Designing a nanobody against a cyanobacterial DUF4327 protein

The target was a DUF4327 domain-containing protein from Cyanobacterium aponinum, and the sequence used may represent just one domain of it.

Target sequence: MPRKQVIHPMVKLQQKVSSLVNSQIISPDDSIGKIALLFGSDWAFLKSELISFGFSMQDPVRDLLVVQKWDD

The site lay toward the C-terminus of this chain. It included the helical residues Ser52, Phe53, Arg62, Asp63 and Val66, a strand formed by Gln68, Lys69 and Trp70, and the loop residues Gly54, Phe55, Asp59, Val67, Asp71 and Asp72. The binder was a nanobody (VHH) of 119 residues.

Starting sequence: QVQLAETGGGLVQPGGARTLSCAASESIVRLKSLGWYRQAPGKPRELVAEIESDGTTSYGDSLKGRFTISRDNAANTVNLQMNNLAPEDTALYYCNAVLGRKRATLEYWGQGTQVTVSS

Folding the sequences together gives this model.
Amino acid sequence: MPRKQVIHPMVKLQQKVSSLVNSQIISPDDSIGKIALLFGSDWAFLKSELISFGFSMQDPVRDLLVVQKWDD
Amino acid sequence: QVQLAETGGGLVQPGGARTLSCAASESIVRLKSLGWYRQAPGKPRELVAEIESDGTTSYGDSLKGRFTISRDNAANTVNLQMNNLAPEDTALYYCNAVLGRKRATLEYWGQGTQVTVSS
């Protein structure tokens, strides 16, 4: 299994969130829960993962952008 | 969300001393570590000093003995005492904070305060 070619799901989330903030579609101050509609059917998985990493839906989007390490 | 605000920069004569201070928007006892980094023009950012939640300190290799990091839990600040300053210490000094979540590590930076050492 070529694991070196798979981008961590949370890193992919960070990249998309960064792009949305840079494009001013969302604000760094928006709550994580407010961006749910932008992720469609993926949101159930992403929300579950974020909670498991210690985030809540009331946390600001900016907190996702400053994560330096996701511990699996 | 942790916001960091540095103070204490400015112009200093060679051989002088200066204290930098960093105020945090969250209680510093909840942070995994706090520290100071610096960046001179054209050079990479480098560690100056770091203090962990248990009080353990670390210093950049070239800075041992001249710089002292401490924290003041009552004032909610981390401080850097710099002694015997030389022109090579001229840099933009950044406060850094590391916050641990359940399974994630977050890193926050201040905007920096300039220290300039000139005769």
């Amino acid at each position: 299994m070529p694991r070196k070619q798979v981008i961590h799901p949370m890193v992919k989330l960070q990249q998309k969130v960064s792009s949305l903030v840079n494009s001013q579609i969302i604000s760094p101050d928006d709550s994580i829960g407010k961006i749910a509609l932008l992720f469609g059917s993926d949101w159930a998985f992403l929300k579950s993962e974020l909670i498991s990493f210690g985030f809540s839906m009331q946390d600001p989007v900016r907190d996702l952008l400053v994560v330096q390490k996701w511990d699996d | 969300q942790v916001q960091l605000a540095e103070t204490g920069g400015g112009l200093v004569q060679p051989g002088g001393a200066r204290t930098l201070s960093c105020a945090a928007s969250e209680s510093i006892v909840r942070l995994k570590s706090l520290g100071w980094y610096r960046q001179a023009p054209g050079k990479p950012r480098e560690l100056v000093a770091e203090i962990e939640s248990d009080g353990t300190t670390s210093y950049g290799d070239s800075l041992k003995g001249r710089f002292t990091i401490s924290r003041d839990n009552a004032a909610n600040t981390v401080n850097l005492q710099m002694n015997n300053l030389a022109p090579e210490d001229t840099a933009l000094y950044y406060c850094n904070a590391v916050l641990g979540r359940k399974r994630a590590t977050l890193e926050y930076w201040g905007q920096g305060t300039q220290v300039t050492v000139s005769s």

Residues are numbered sequentially along each chain, without an antibody numbering scheme. In the starting model, the binder met the target through CDR3, from Arg101 to Tyr108, and through Gln1 of its framework. Each mutant was built from the best design so far, called the current lead, and compared with it. However plausible they seem, all structures and binding effects here were computed, and none was measured.

1. The K102L/A104I mutant gave a large predicted loss. In the starting design, the binder's Lys102 made a main-chain hydrogen bond with the target's Phe53, while Ala104 rested against the target's Phe55 and Trp70. The mutant could not be placed on the target with confidence, so its contacts were unknown. A branched isoleucine may have been too large for the space beside those aromatic rings, but the leucine could also have been responsible.

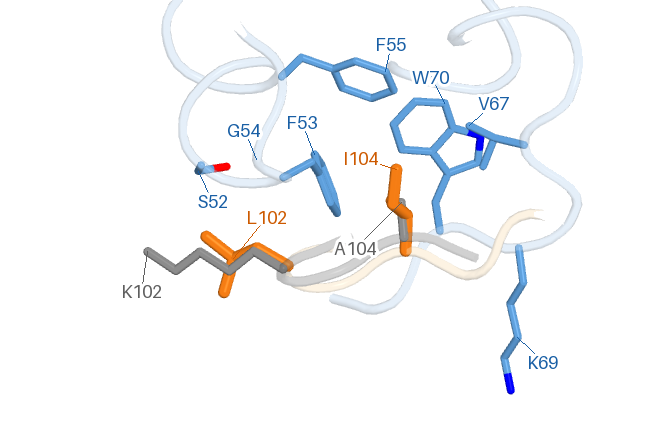
K102L/A104I near the target's Phe53, Phe55 and Trp70, with old side chains in gray, new ones in orange and target residues in blue. Throughout, dashed lines are the polar contacts of just the one model drawn; the discussion ignores those that don't recur across predictions.

2. With R101N/A104S, the modelled interface deteriorated sharply, and no reliable binding position emerged. The binder's Arg101 had formed salt bridges with the target's Asp59 and Asp63, hydrogen-bonded to the backbone of Gly54 and lain against Phe55. Asparagine is shorter and uncharged, and serine would bring a hydroxyl into the largely nonpolar surroundings of Ala104. Either change might have been costly, and the pair did not distinguish them.

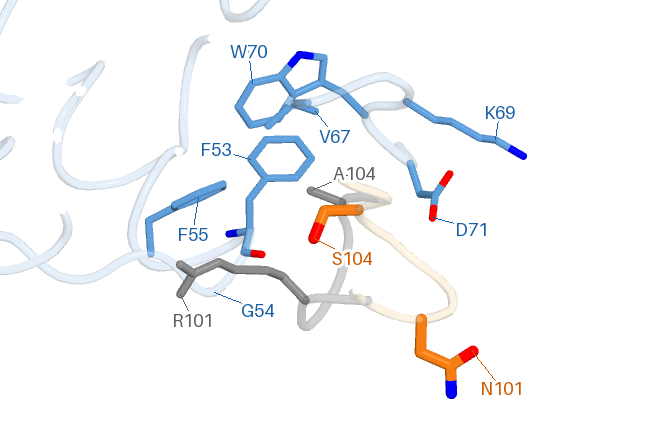
R101N/A104S laid onto the earlier design's pose, near the target's Gly54, Phe55 and Trp70.

3. R103I was predicted to diminish binding greatly. The binder's Arg103 had linked separate parts of the site, hydrogen-bonding to the target's Ser52 and to the backbone of Asp71, packing against Phe53, and pairing its own main chain with those of Phe53 and Asp71. With isoleucine, the arrangement of the complex became uncertain. A short hydrocarbon side chain cannot donate hydrogen bonds, which suggested that arginine's reach and polar tip both mattered.

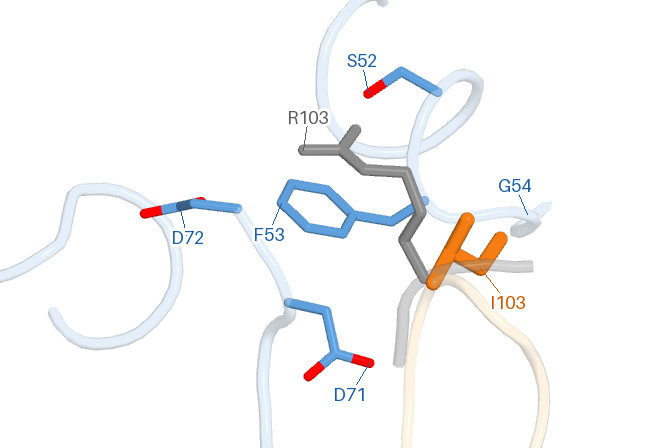
R103I laid onto the earlier design's pose, beside the target's Ser52, Phe53 and Asp71.

4. R30S was predicted to be harmless, though it brought no advantage. This binder position lies in CDR1, and neither arginine nor serine kept up any contact with the target. Removing a positive charge away from the interface apparently made little difference, and the starting design remained the current lead.

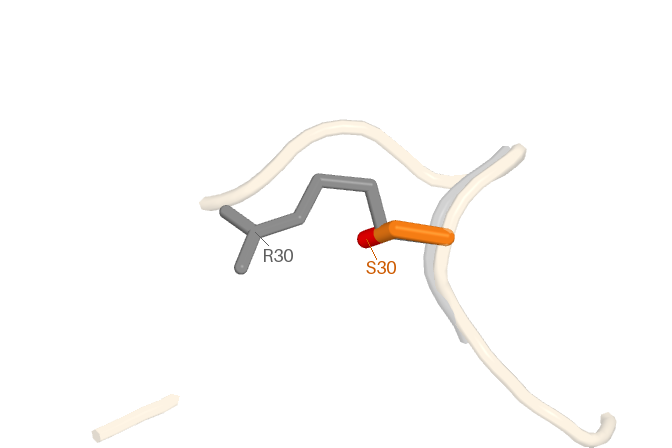
R30S, with no target residue close enough to be drawn.

5. For R101Y/Y108F, the predicted effect was strongly negative, and the model settled on no trustworthy complex. Tyrosine at binder position 101 could not have reproduced the salt bridges to the target's Asp59 and Asp63. The binder's Tyr108 had leaned on the target's Val66 and hydrogen-bonded to Asp63, and phenylalanine keeps the ring but lacks the hydroxyl. Both mutations thus removed polar partners of Asp63, although a poor fit of the new ring at 101 was another possible cause.

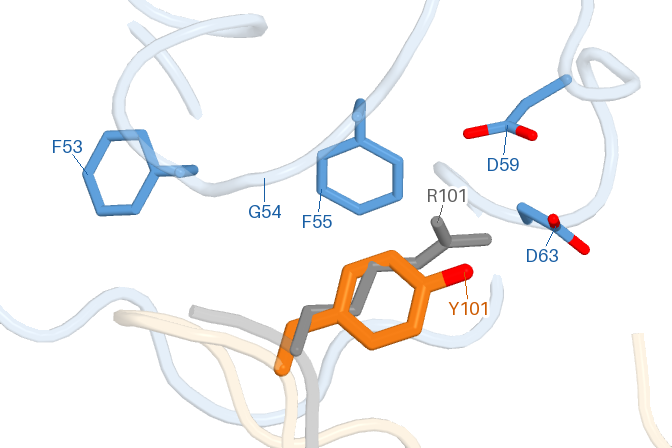
R101Y beside the target's Phe55, Asp59 and Asp63.

6. The modelled interface improved with K102G/E107S. The binder's Ser107 preserved glutamate's main-chain hydrogen bond with the target's Val66 and its packing against Gln68, and it added a hydrogen bond to Gln68. Gly102 only grazed the target's Phe53, giving up the backbone bond that lysine had made. Nearby, the binder's Arg103 gained a hydrogen bond to the backbone of Ser52, and Ala104 came against Val67. The binder's Gln1 lost its hold on the target's Arg62, and Leu106 no longer met Phe55. Glycine's flexibility may have let the loop settle, or serine may have suited an acidic site better than glutamate, but neither mutation was tested alone. Both were carried forward in the new current lead.

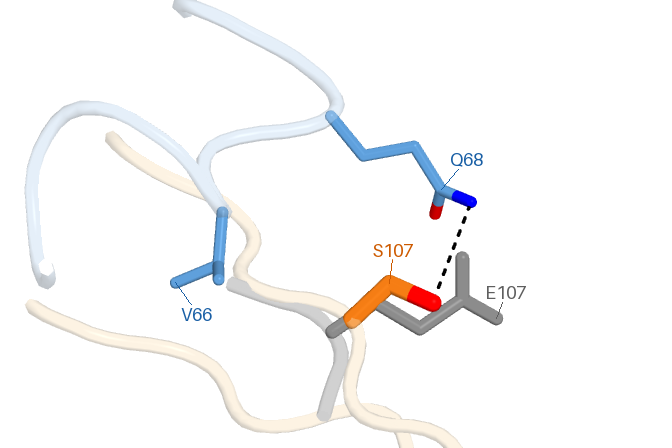
E107S next to the target's Val66 and Gln68.

7. R103H was predicted to be very harmful. In the current lead, the binder's Arg103 hydrogen-bonded to the target's Ser52 and to the backbones of Ser52, Phe53 and Asp71, and it packed against Phe53 and Asp71. The histidine mutant had no dependable placement. Histidine can form hydrogen bonds, but it is shorter, more rigid and mostly neutral, so polarity alone seemed insufficient here.

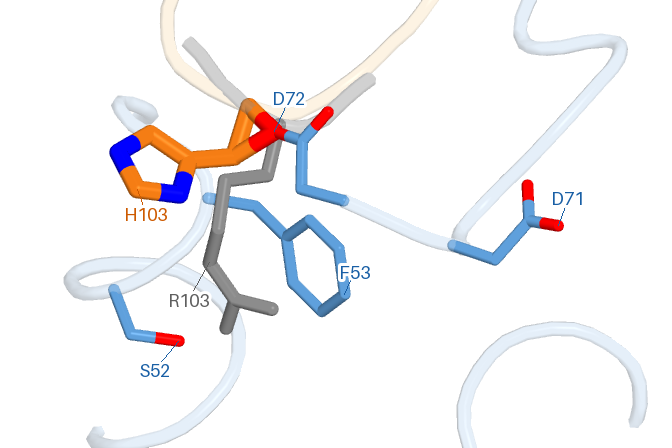
R103H among the target's Ser52, Phe53, Asp71 and Asp72.

8. A large predicted loss followed G102N/L106P, whose position on the target was left unresolved. The binder's Gly102 had scarcely met Phe53, whereas Leu106 had covered the target's Val66 and Val67. Proline would shrink that hydrophobic contact and constrain the backbone between binder residues 105 and 107, both of which made main-chain bonds to the target. This was a plausible explanation, although the loss of glycine's flexibility could also have contributed.

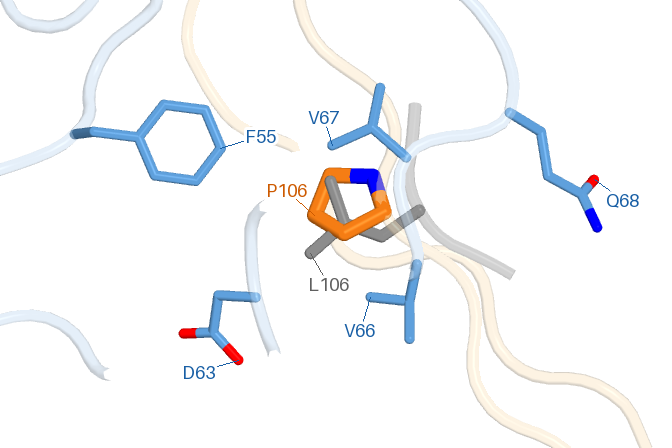
L106P near the target's Phe55, Asp63, Val66 and Val67.

9. With R103T, the predicted effect was again strongly negative, and no convincing complex formed in the model. Threonine offers a hydroxyl, but holds it close to the backbone, probably too close to span the target's Ser52 and Asp71 as the binder's Arg103 had. Like isoleucine and histidine, it also lacks a dependable positive charge to complement the target's nearby Asp71 and Asp72.

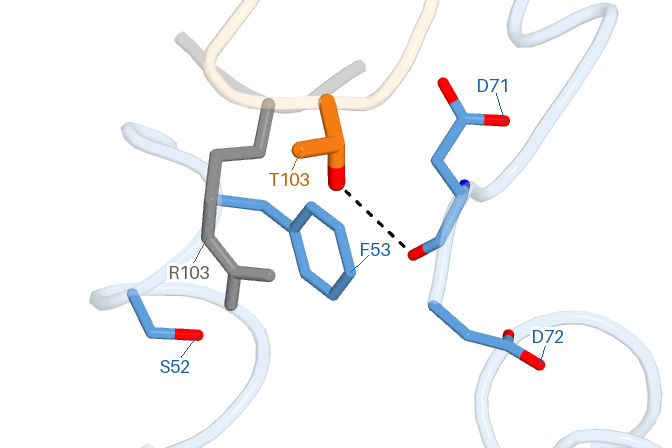
R103T beside the target's Ser52, Phe53, Asp71 and Asp72.

10. R101I left predicted binding about the same. The binder's Ile101 still packed against the target's Phe55, but the salt bridges to Asp59 and Asp63 and the hydrogen bond to Gly54 disappeared. Other binder residues adjusted: Gln1 touched the target's Arg62, Leu106 met Asp63 and Tyr108 hydrogen-bonded to Asp63, while Ala104 lost touch with Val67. The salt bridges therefore appeared dispensable, perhaps because the new contacts compensated or because exposed ion pairs often contribute little. This also cautioned against blaming mutants 2 and 5 on lost charge alone. The current lead kept Arg101.

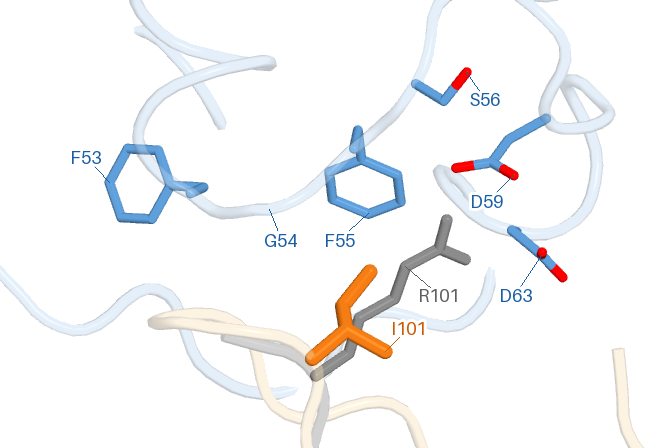
R101I near the target's Gly54, Phe55, Asp59 and Asp63.

11. The modelled interface deteriorated severely with T105R/S107W, to the point that no new contacts could be trusted. The binder's Thr105 had paired its main chain with the target's Gln68 and Lys69, and Ser107 had done so with Val66, much as neighbouring strands do in a sheet. Large side chains at both positions may have disturbed that pairing. Arginine would also have put a positive charge near the target's Lys69, but the separate effects were unknown.

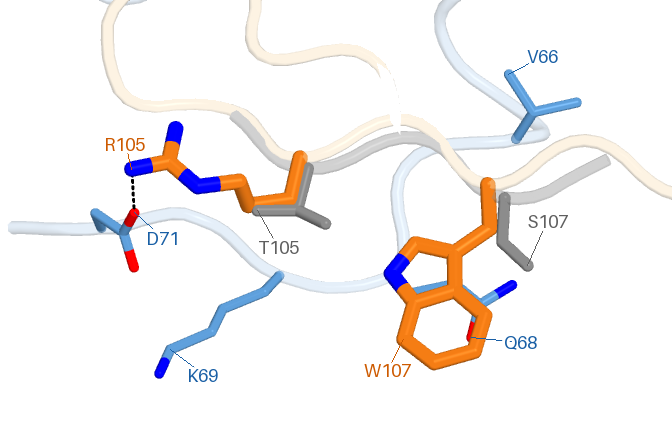
T105R/S107W along the target's Val66, Gln68, Lys69 and Asp71.

12. A104F/S107L was predicted to diminish binding drastically and yielded no credible docking. The methyl group of the binder's Ala104 had nestled among the target's Phe55, Val67 and Trp70, where a phenyl ring might not fit. Leucine at 107 would have lacked serine's hydrogen bond to the target's Gln68. Every replacement of Ala104 had accompanied a large predicted loss, but always alongside another mutation, so the case for alanine remained circumstantial.

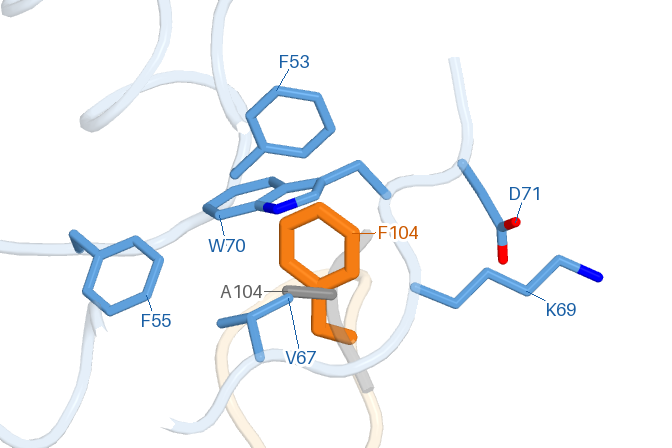
A104F beside the target's Phe55, Val67 and Trp70.

13. Y108Q produced a large predicted loss. In the current lead, the only steady contact of the binder's Tyr108 was its packing against the target's Val66, yet with glutamine the whole pose became doubtful. A flexible amide is probably a poor substitute for a broad ring over a nonpolar side chain. Tyrosine may also have supported the base of CDR3, since that contact seemed modest for so large an effect.

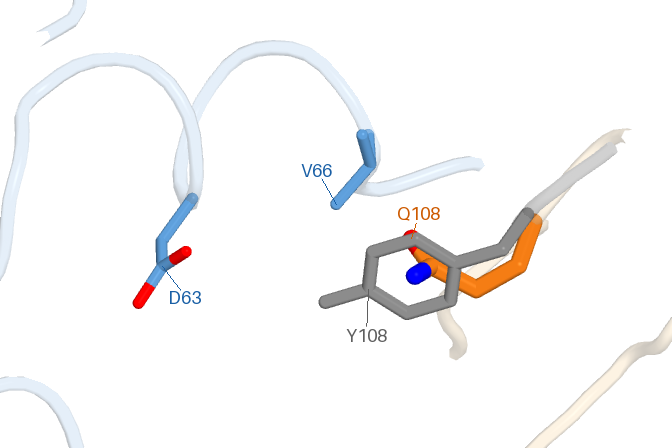
Y108Q near the target's Asp63 and Val66.

14. S107I was predicted to be harmful, although the complex held together. The binder's Ile107 retained the main-chain bond with the target's Val66 and still packed against Gln68, but it lost the hydrogen bond to Gln68. A small polar side chain thus seemed to suit this glutamine better than a larger hydrophobic one. That reading also fitted the mutants carrying tryptophan or leucine here.

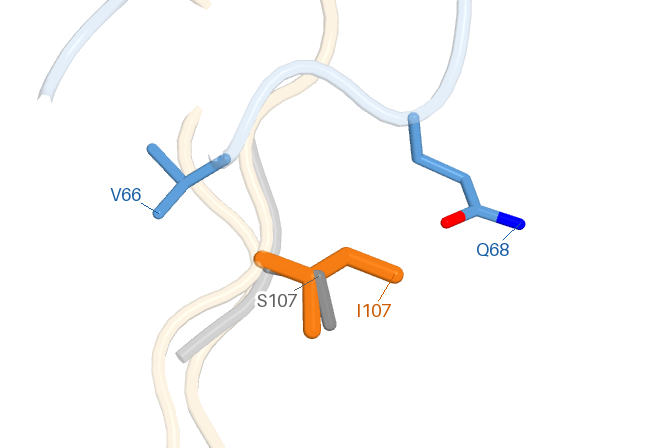
S107I against the target's Val66 and Gln68.

15. The predicted effect of T105M was heavily negative, with no well-defined binding position. The hydrogen bonds from the binder's Thr105 to the target's Gln68 and Lys69 had involved only the main chain, which methionine shares, so the contacts did not explain the result. One possibility was that threonine, which branches close to the backbone and favors extended conformations, held this stretch in shape for pairing.

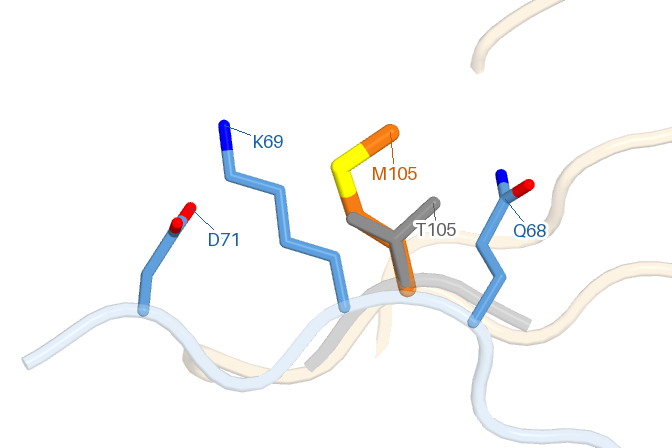
T105M beside the target's Gln68, Lys69 and Asp71.

16. V98L was predicted to boost binding. The binder's Val98, in CDR3, had made no lasting contact with the target, and the longer leucine just brushed the target's Gln68. So faint a contact hardly accounted for the gain, and leucine may instead have supported the loop's conformation. The mutation joined K102G/E107S in the current lead.

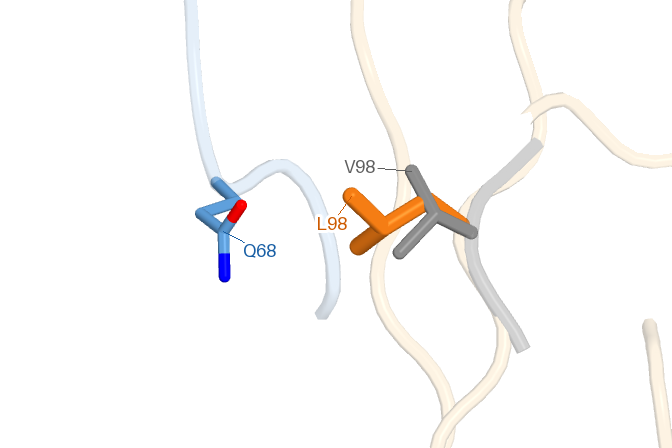
V98L near the target's Gln68.

17. With G102P/T105S, the modelled interface deteriorated badly and the binder's placement became unreliable. Proline would stiffen the backbone where the binder's Gly102 skirted the target's Phe53, immediately before Arg103. Serine would keep the hydroxyl of Thr105 but remove its branching, possibly loosening the pairing with the target's Gln68 and Lys69. This agreed with the interpretation of T105M, though proline alone might have sufficed.

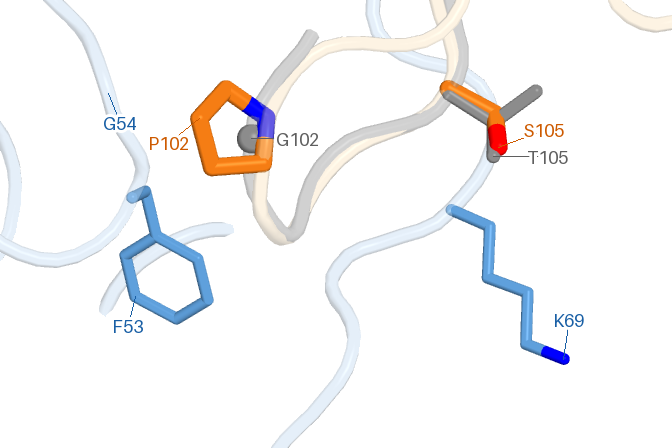
G102P/T105S near the target's Phe53, Gly54 and Lys69.

18. R103K/L106Y gave a large predicted loss, leaving no pose firm enough to interpret. Lysine keeps the charge of the binder's Arg103 but lacks the flat guanidinium group that can donate hydrogen bonds in several directions around the target's Ser52 and Asp71. Tyrosine may have crowded the spot where Leu106 met the target's Val66 and Val67. Because the mutations came together, whether lysine alone could serve remained open.

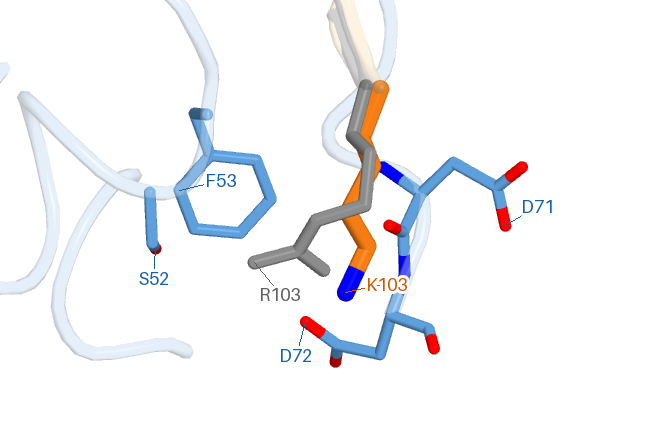
R103K laid onto the earlier design's pose, near the target's Ser52, Phe53, Asp71 and Asp72.

The best design overall was mutant 16, carrying V98L/K102G/E107S. It showed a large predicted gain over the start, and its interface was modelled with moderate confidence.

Final sequence: QVQLAETGGGLVQPGGARTLSCAASESIVRLKSLGWYRQAPGKPRELVAEIESDGTTSYGDSLKGRFTISRDNAANTVNLQMNNLAPEDTALYYCNALLGRGRATLSYWGQGTQVTVSS

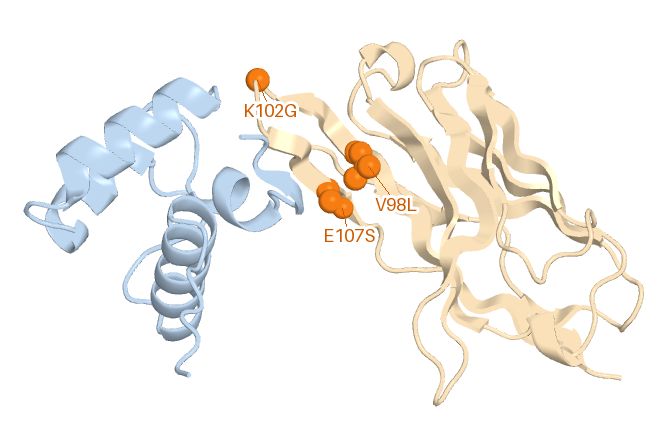
The whole final complex, with the target in pale blue, the binder in pale orange and the side chains that differ from the start as orange spheres.

For this target, the predictions favored an extended CDR3 whose main chain paired with the target's Phe53 and with the stretch from Val66 to Asp71. The clearest side-chain requirements were binder Arg103, reaching Ser52 and Asp71, Thr105 alongside Gln68 and Lys69, and the ring of Tyr108 over Val66. Less direct evidence favored a small Ala104 against the target's Phe55, Val67 and Trp70, and an aliphatic Leu106 on Val66 and Val67.

Binder position 107 did best with a small polar serine, although its hydrogen bond to Gln68 was not evident in the final model. Glycine at 102 was favored in company with that serine, and leucine was preferred to valine at 98. Position 101 accepted either arginine or isoleucine, both lying against the target's Phe55. The predictions argued against replacing Arg103, Thr105 or Tyr108 and against hydrophobic bulk at 107, and more tentatively against enlarging Ala104 or putting proline at 102 or 106.